# Nanobody edits against an Actinomycetospora polyketide cyclase

Target, a polyketide cyclase from Actinomycetospora (possibly one domain of it): MKESISIAAPVSTVVGVVSDLENPDRWANEAKAAEVQAHDADGRPSSIKVTLGAVGFRTTATYEVAYTDSSVTLTCSGDGGRLIRSSVITYEAAESGEGTELTMTSTMEVTVPVPEWGLERAMTRSARKNLESVRKDAEGAGGS

Starting nanobody, numbered sequentially along the chain: EVQLVESGGGLVQAGGSLRLSCVASGITLGGNLLAWYRQPPGNERDWVATILGDGTAYADSVKGRFTVSRDNAKNTLYLQMNSLEPEDTATYYCWDAYYDIWGQGTLVTVSS

Predicted starting complex, target first:
């Protein structure tokens, strides 16, 4: 799936929100629990273990995290718990006028047969909710 | 107490129909990923059908003959099985992937 949202905040603020994997509750309301497993050389989370429940199943998966100045990529390829074979989630921020266009992309392979269109729709709905939460946090962080 | 209870199995002649029910208690099925599996005698448990939201998927061997559905008001998952064949003989299980729980199974026997 691929979804975008317009955010009235600078790119650096938006990237800061989606990079905050120490406190994902603030912006990732479908992440039931998260535990940072490792940090990179810059002190940012580089591996997280997260319990997911947004697409009709619940599982705990470990994601490796990579950052650029404008993006965060989370990759699960080995420890997706009982149901995730692989998953890649990318948040990518781009300047759009005085604000930011944030694009979330997500691919997921599951270990059980699922209706592909139904899974895609569930992932899209979850992504829209997540992007709205990011917008709320990013615009609130810039405001008073 | 959290459980899934299947019912509706039995002995049926080839070409016949059965409807299986899976009633949940202690949990709400809602929009969860729900599935039917079956275990033929002496074999592994095989996937039959899945429902996720409005989407459904079926094993090739049952497409066009079986229909999975959910009634949220009754907290019940159904499997309508038409044009039954002897190869459909198995114990049928329902599964809720959100809670990772299974029912006890209901036996379907299709005689030739």
């Amino acid at each position: 799936m691929k979804e975008s949202i317009s955010i009235a905040a600078p790119v650096s603020t938006v990237v800061g929100v989606v990079s905050d994997l120490e406190n994902p509750d603030r912006w990732a309301n479908e992440a039931k629990a998260a535990e940072v497993q490792a940090h990179d050389a810059d002190g940012r989370p580089s591996s997280i273990k997260v319990t997911l429940g947004a697409v009709g199943f619940r599982t705990t998966a470990t994601y490796e995290v990579a950052y650029t100045d404008s993006s965060v990529t989370l990759t699960c390829s080995g420890d997706g718990g009982r149901l995730i074979r692989s998953s890649v989630i990318t948040y990518e921020a781009a300047e759009s006028g005085e604000g930011t266009e944030l694009t979330m992309t997500s691919t997921m392979e599951v270990t059980v047969p699922v209706p592909e269109w139904g899974l895609e729709r569930a992932m899209t709905r979850s992504a829209r909710k997540n992007l709205e939460s990011v917008r709320k946090d990013a615009e609130g962080a810039g405001g008073s | 107490e959290v459980q899934l209870v299947e019912s509706g199995g039995g002995l049926v002649q080839a070409g016949g129909s059965l409807r299986l029910s899976c009633v949940a208690s202690g949990i709400t099925l809602g929009g969860n990923l729900l599935a039917w599996y079956r275990q033929p005698p002496g074999n592994e448990r095989d996937w039959v059908a899945t429902i996720l939201g409005d989407g459904t998927a079926y094993a090739d061997s049952v497409k066009g003959r079986f229909t999975v559905s959910r009634d949220n008001a009754k907290n019940t998952l159904y499997l309508q099985m038409n044009s039954l064949e002897p190869e459909d003989t198995a114990t049928y299980y329902c599964w809720d992937a959100y809670y990772d729980i299974w029912g006890q199974g209901t036996l379907v026997t299709v005689s030739s």

All structures and binding effects here, however plausible, were computed rather than measured.

## The CDRs and the target's surface loops

In trial 1, p.Leu33Ser + p.Asp100Tyr was predicted to strongly destabilize the complex. In the starting design, Leu33 of CDR1 had shared a backbone hydrogen bond with target Gly56 and rested against that residue and Val114. Asp100 of CDR3 had formed a salt bridge with target Arg82. The variant could not be placed reliably, so the loss of hydrophobic bulk and the loss of charge both remained possible causes.

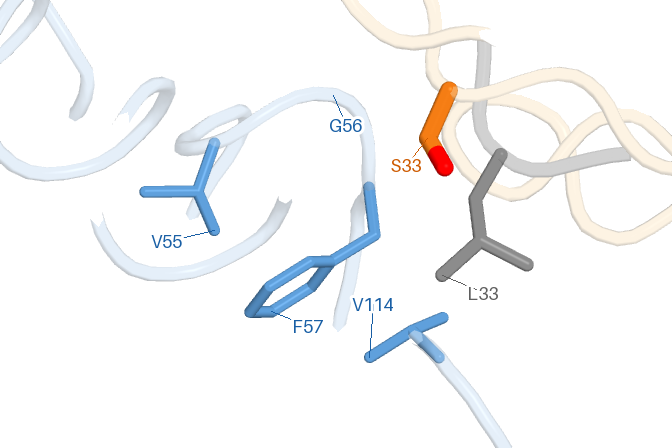
The p.Leu33Ser edit near target Val55, Gly56, Phe57 and Val114, with the old side chain gray, the new one orange and target residues blue. Here and below, any dashes link polar atoms that lie close in one sampled model; some don't hold up in repeat predictions, and the text doesn't count them.

Trial 2 introduced p.Thr56Ile + p.Tyr98Thr, which was computed to be unfavorable. Tyr98 of CDR3 had lain across target Gly53, Gly56, Phe57 and Arg58, whereas the smaller threonine reached only Phe57. Binder position 56 stayed peripheral. Losing the ring's broad coverage probably outweighed a new salt bridge between binder Asp54 and target Arg121.

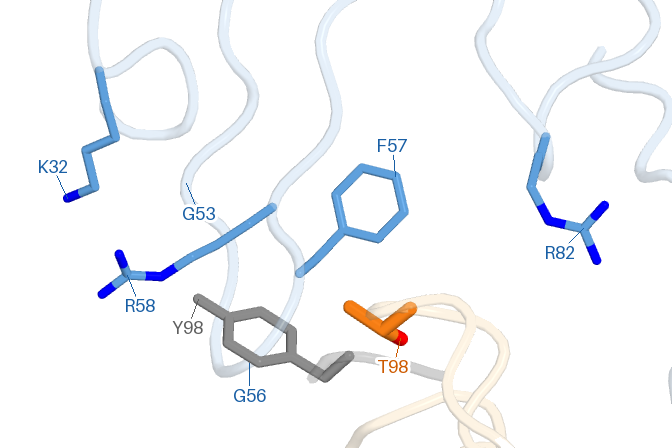
The p.Tyr98Thr edit beside target Gly53, Gly56, Phe57 and Arg58.

For trial 3, p.Leu34Asn + p.Ala57Leu was predicted to be helpful, and the variant became the working design. Ala57 of CDR2 had met only target Pro115, but leucine extended along Pro113, Val114 and Pro115. Binder position 34 made no lasting contact before or after. Fuller coverage of this nonpolar loop was the likelier source of the gain, even though binder Leu33 no longer packed against target Gly56.

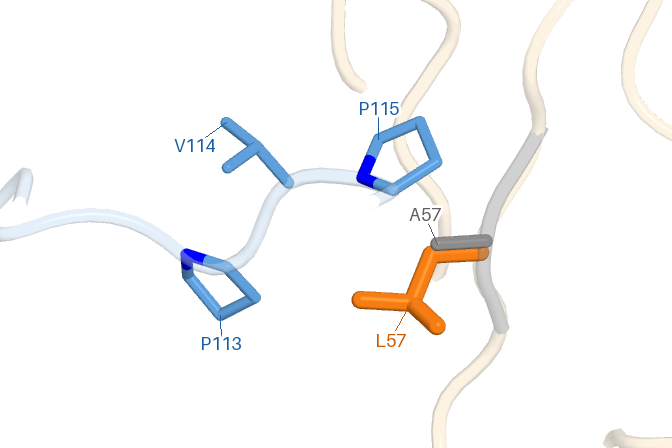
The p.Ala57Leu edit at target Pro113, Val114 and Pro115.

The edits of trial 4, p.Gly31Val + p.Trp95Leu, were computed to be highly unfavorable and left the binding mode uncertain. Trp95 of CDR3 had spanned target Leu83 and Val112, a pair that leucine may have been too small to bridge. Binder Gly31 had only grazed target Gly56, although a branched valine could also have strained CDR1.

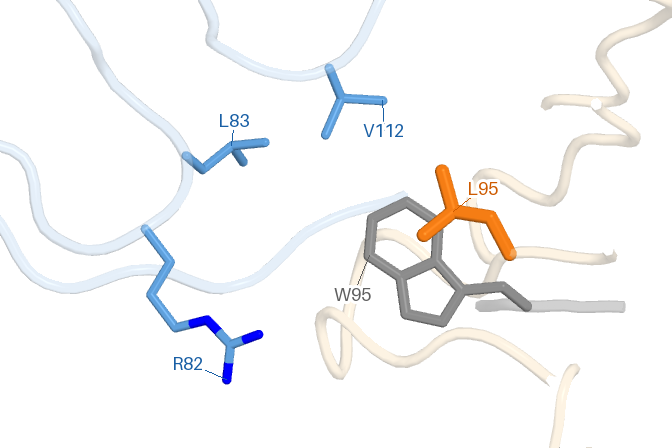
The p.Trp95Leu edit near target Arg82, Leu83 and Val112.

Trial 5 tested p.Asp54Gln + p.Leu57Tyr and was predicted to be very harmful. Binder Asp54 had made marginal contact with target Arg121, while binder Leu57 had fitted along target Pro113 to Pro115. A bulky ring may have suited that stretch less well than a flexible aliphatic chain, but no dependable model emerged to show this.

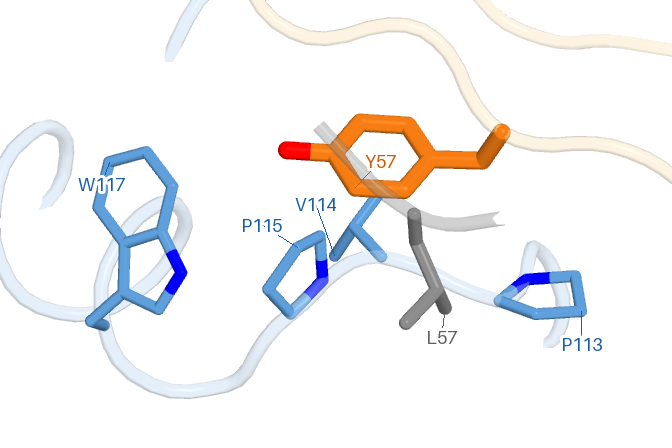
The p.Leu57Tyr edit beside target Pro113, Val114, Pro115 and Trp117.

With p.Leu33Ser + p.Gly55Met, trial 6 was predicted to destabilize the complex severely. Binder Gly55 had sat at the fringe of target Pro115 and Trp117. As in trial 1, a variant containing Ser33 had no settled orientation. The recurrence suggested that the leucine's contact with target Val114 mattered, perhaps by steadying the backbone hydrogen bond to target Gly56.

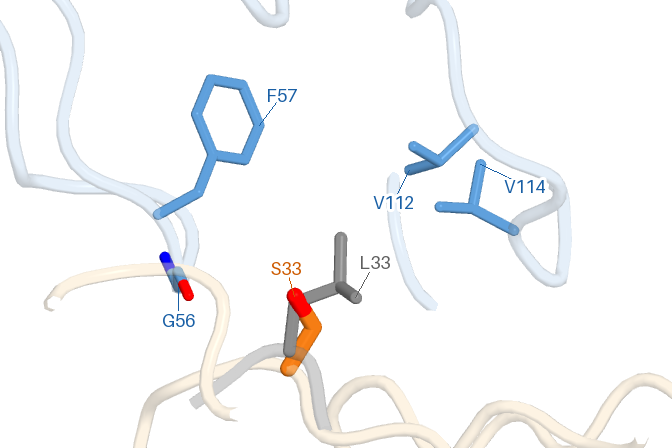
The p.Leu33Ser edit, overlaid on the earlier design's pose, with target Gly56, Phe57, Val112 and Val114.

## CDR3 and the target's arginines

In trial 7, p.Thr56Ser + p.Ala97Pro was computed to be strongly unfavorable, with no trustworthy placement on the target. Binder Thr56 had just brushed target Pro115, and binder Ala97 had lain lightly against target Gly56, Phe57, Arg58 and Leu83. Such weak contacts explained little. Proline restricts the backbone and removes its amide hydrogen, so it may have distorted CDR3.

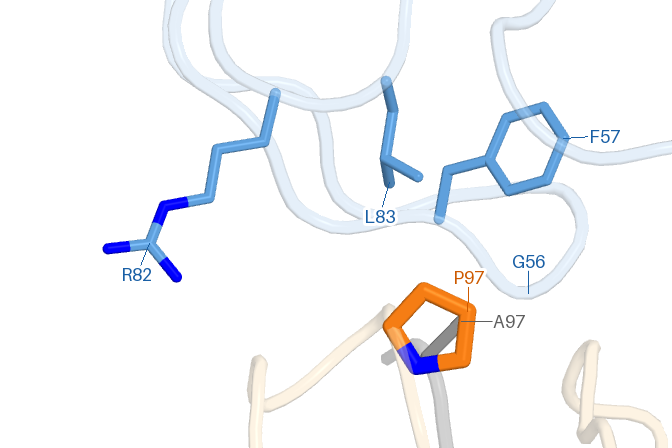
The p.Ala97Pro edit among target Gly56, Phe57, Arg82 and Leu83.

Trial 8 combined p.Ala97Phe + p.Tyr98Asn, a pair predicted to be highly harmful. The resulting model was too uncertain to yield contacts. Phenylalanine may have crowded the space that alanine occupied, while asparagine removed the ring covering the target loop from Gly53 to Arg58. The latter reading agreed with trial 2.

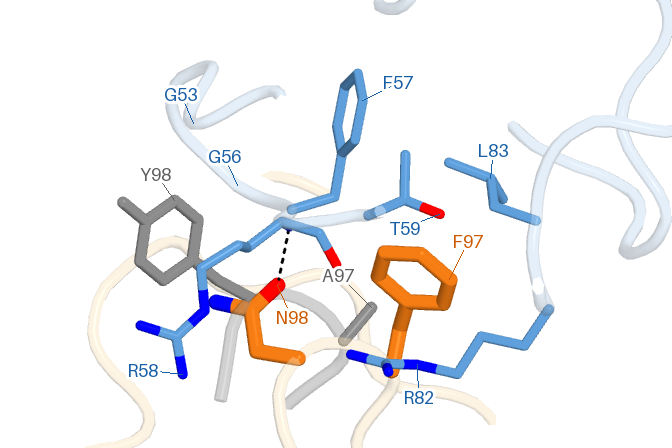
The p.Ala97Phe + p.Tyr98Asn edits near target Gly53, Gly56, Phe57, Arg58, Arg82 and Leu83.

Next, in trial 9, p.Asp54Gly + p.Tyr99Asp was predicted to stabilize the complex, and both edits entered the working design. Tyr99 of CDR3 had lacked a consistent partner, whereas aspartate formed a salt bridge with target Arg58. Gly54 remained at the edge of the site, near target Trp117 and Arg121. Binder Thr50 gained packing against target Pro115 and binder Leu52 against Val114, while binder Tyr98 eased away from target Gly56. Both the new charge pair and a closer CDR2 fit could have contributed.

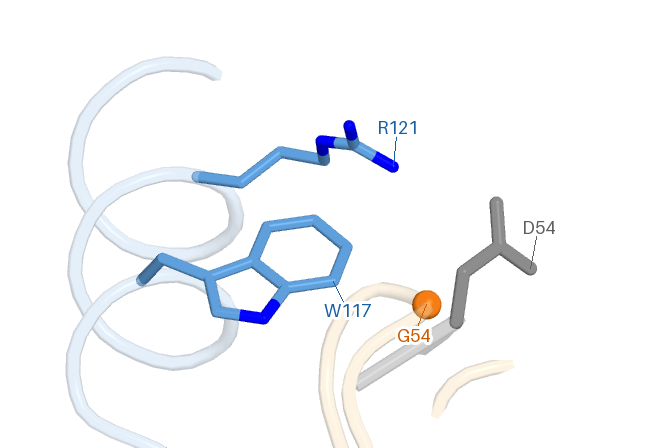
The p.Asp54Gly edit near target Trp117 and Arg121.

## CDR1, CDR2 and the edge of the target helix

Trial 10, p.Leu33Phe + p.Gly55Gln, was computed to be very unfavorable and produced no credible arrangement of the two proteins. Phenylalanine kept binder position 33 hydrophobic but changed its size and shape beside target Val114. Glutamine added a side chain where glycine had skirted target Pro115, Trp117 and Gly118. Either edit could have disturbed the fit.

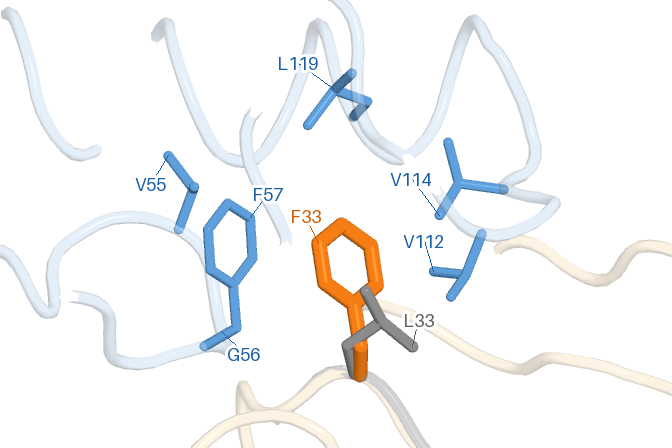
The p.Leu33Phe edit, superimposed on the earlier design's pose, with target Gly56, Phe57, Val112, Val114 and Leu119.

For p.Asn32Lys + p.Gly53Asp in trial 11, the predicted effect was harmful. Binder position 32 stayed in faint contact with target Gly56. Binder Gly53 had hardly engaged the target helix, but aspartate packed against Gly118 and Arg121, hydrogen-bonded with Arg121 and Ala122, and formed a salt bridge with Arg125. Meanwhile, binder Thr50 and Leu52 lost their packing against target Val114. The polar gains may have come at the expense of the nonpolar fit.

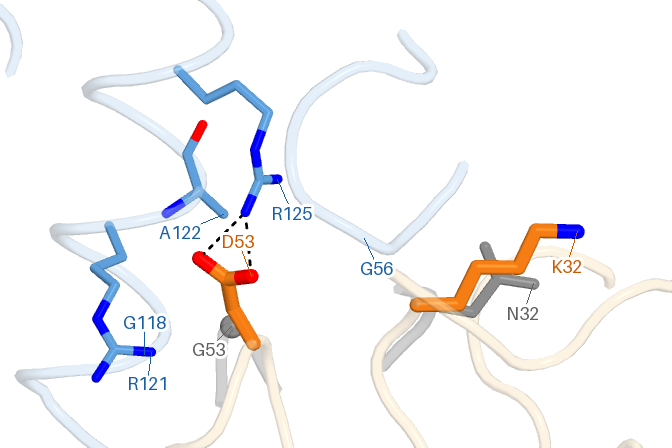
The p.Asn32Lys + p.Gly53Asp edits with target Gly56, Gly118, Arg121, Ala122 and Arg125.

In trial 12, p.Leu57His + p.Ala97Gly was predicted to destabilize the complex. Histidine retained the leucine's contacts with target Pro113 to Pro115, and binder Gly97 made a backbone hydrogen bond to target Arg82, but binder Leu33 lost contact with target Val114. A polar ring on a nonpolar surface, or a more flexible CDR3, could have accounted for the decline.

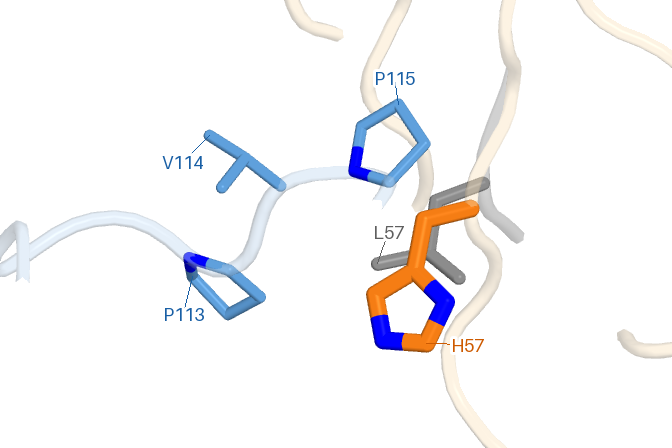
The p.Leu57His edit at target Pro113, Val114 and Pro115.

The trial 13 edits, p.Gly53Gln + p.Gly55Trp, were computed to be unfavorable. Tryptophan turned the glycine's glancing contacts with target Pro115, Trp117 and Gly118 into full packing, while glutamine only grazed target Arg125. As in trial 11, binder Thr50 and Leu52 slipped off target Val114. Replacing these glycines may have displaced CDR2 from the target loop.

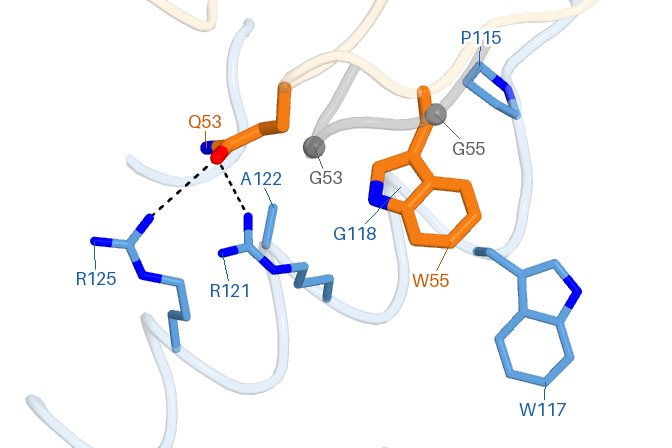
The p.Gly53Gln + p.Gly55Trp edits near target Pro115, Trp117, Gly118, Arg121 and Arg125.

Trial 14 brought p.Leu33Glu + p.Thr56Asn, which was predicted to be severely harmful and gave no reliable complex. Binder Thr56 had contributed only a light touch on target Pro115. The more plausible cause was glutamate, which replaced the leucine contacting target Val114 with a charge that would be costly to bury.

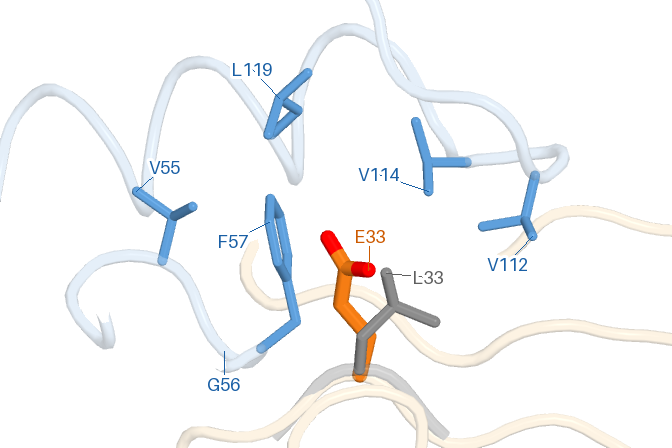
The p.Leu33Glu edit, laid over the earlier design's pose, with target Gly56, Phe57, Val112, Val114 and Leu119.

In trial 15, p.Gly31Glu + p.Thr56Ile was computed to be favorable and was carried into the working design. Like the residues they replaced, binder Glu31 only brushed target Gly56 and binder Ile56 only brushed target Pro115, so the contacts did not explain the gain. The presence of Ile56 here did strengthen the suspicion that losing Tyr98 had caused the decline in trial 2.

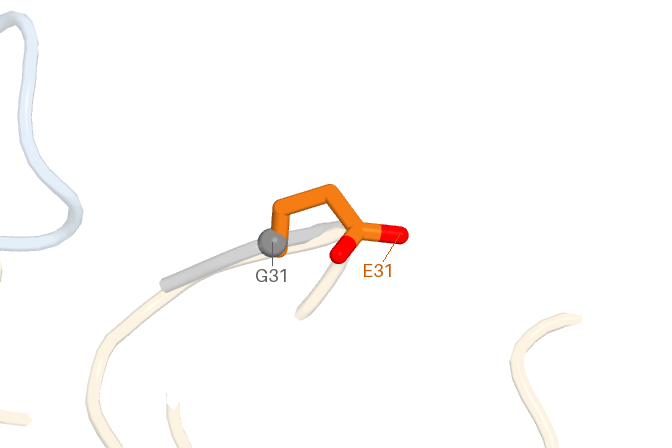
The p.Gly31Glu edit, with no target residue close enough to be drawn.

With p.Leu33Phe + p.Ile56Asp, trial 16 was predicted to destabilize the complex greatly. Phenylalanine kept the backbone hydrogen bond to target Gly56 and widened the packing from Val114 alone to include Gly56, Phe57 and Val112. Binder Asp56 remained marginal at target Pro115. The added contacts did not account for the result, which might have reflected strain from the ring or a charge beside a nonpolar surface.

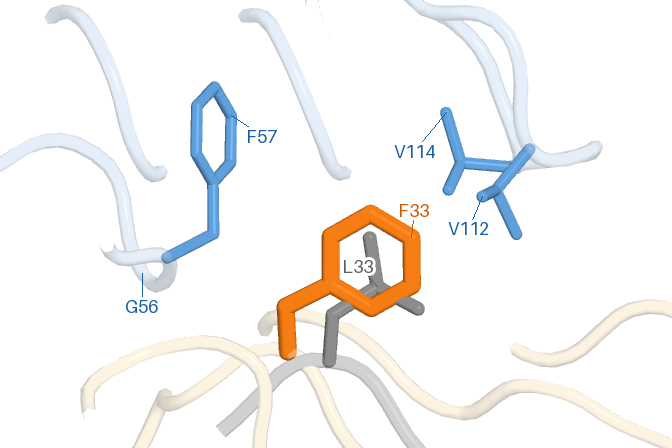
The p.Leu33Phe edit among target Gly56, Phe57, Val112 and Val114.

## The interface as a whole

The best design was that of trial 15, carrying p.Gly31Glu + p.Leu34Asn + p.Asp54Gly + p.Thr56Ile + p.Ala57Leu + p.Tyr99Asp. It had a confidently modelled interface and was predicted to bind far better than the starting nanobody.

Final design: EVQLVESGGGLVQAGGSLRLSCVASGITLGENLNAWYRQPPGNERDWVATILGGGILYADSVKGRFTVSRDNAKNTLYLQMNSLEPEDTATYYCWDAYDDIWGQGTLVTVSS

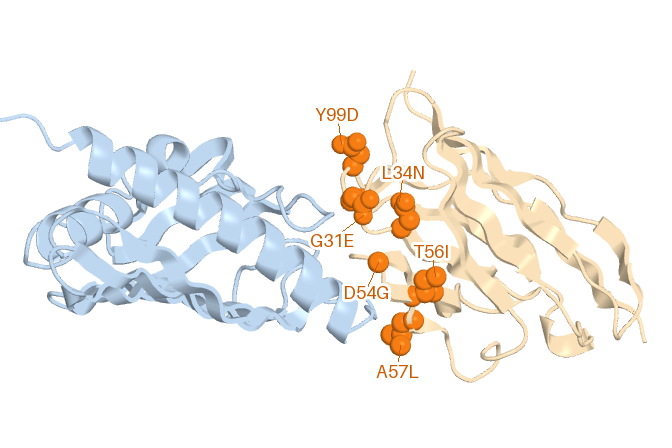
The whole final complex, with the target pale blue, the binder pale orange and side chains that differ from the start as orange spheres.

Although paired edits left individual contributions uncertain, the predictions favored close, largely nonpolar coverage of the target loop from Val112 to Pro115. Binder Trp47, Leu52 and Leu57 supplied this, with Thr50 also hydrogen-bonding to the backbone of target Pro113 and Trp95 bridging target Leu83 and Val112. Leucine was preferred at binder position 33, where it contacted target Val114 while its backbone bonded to target Gly56.

In CDR3, the predictions favored an aromatic ring at position 98 over target Gly53, Phe57 and Arg58, and acidic residues beside the arginines: Asp99 formed a salt bridge with target Arg58, and Asp100 rested against target Arg82. A small alanine suited position 97, whose backbone bonded to target Arg82 in the final model.

The predictions argued against replacing binder Leu33, shrinking Trp95 or Tyr98, placing rings at position 57 or 97, and adding side chains at Gly53 or Gly55. Extra contacts with the target helix brought no computed benefit when they came with a looser hold on target Val114.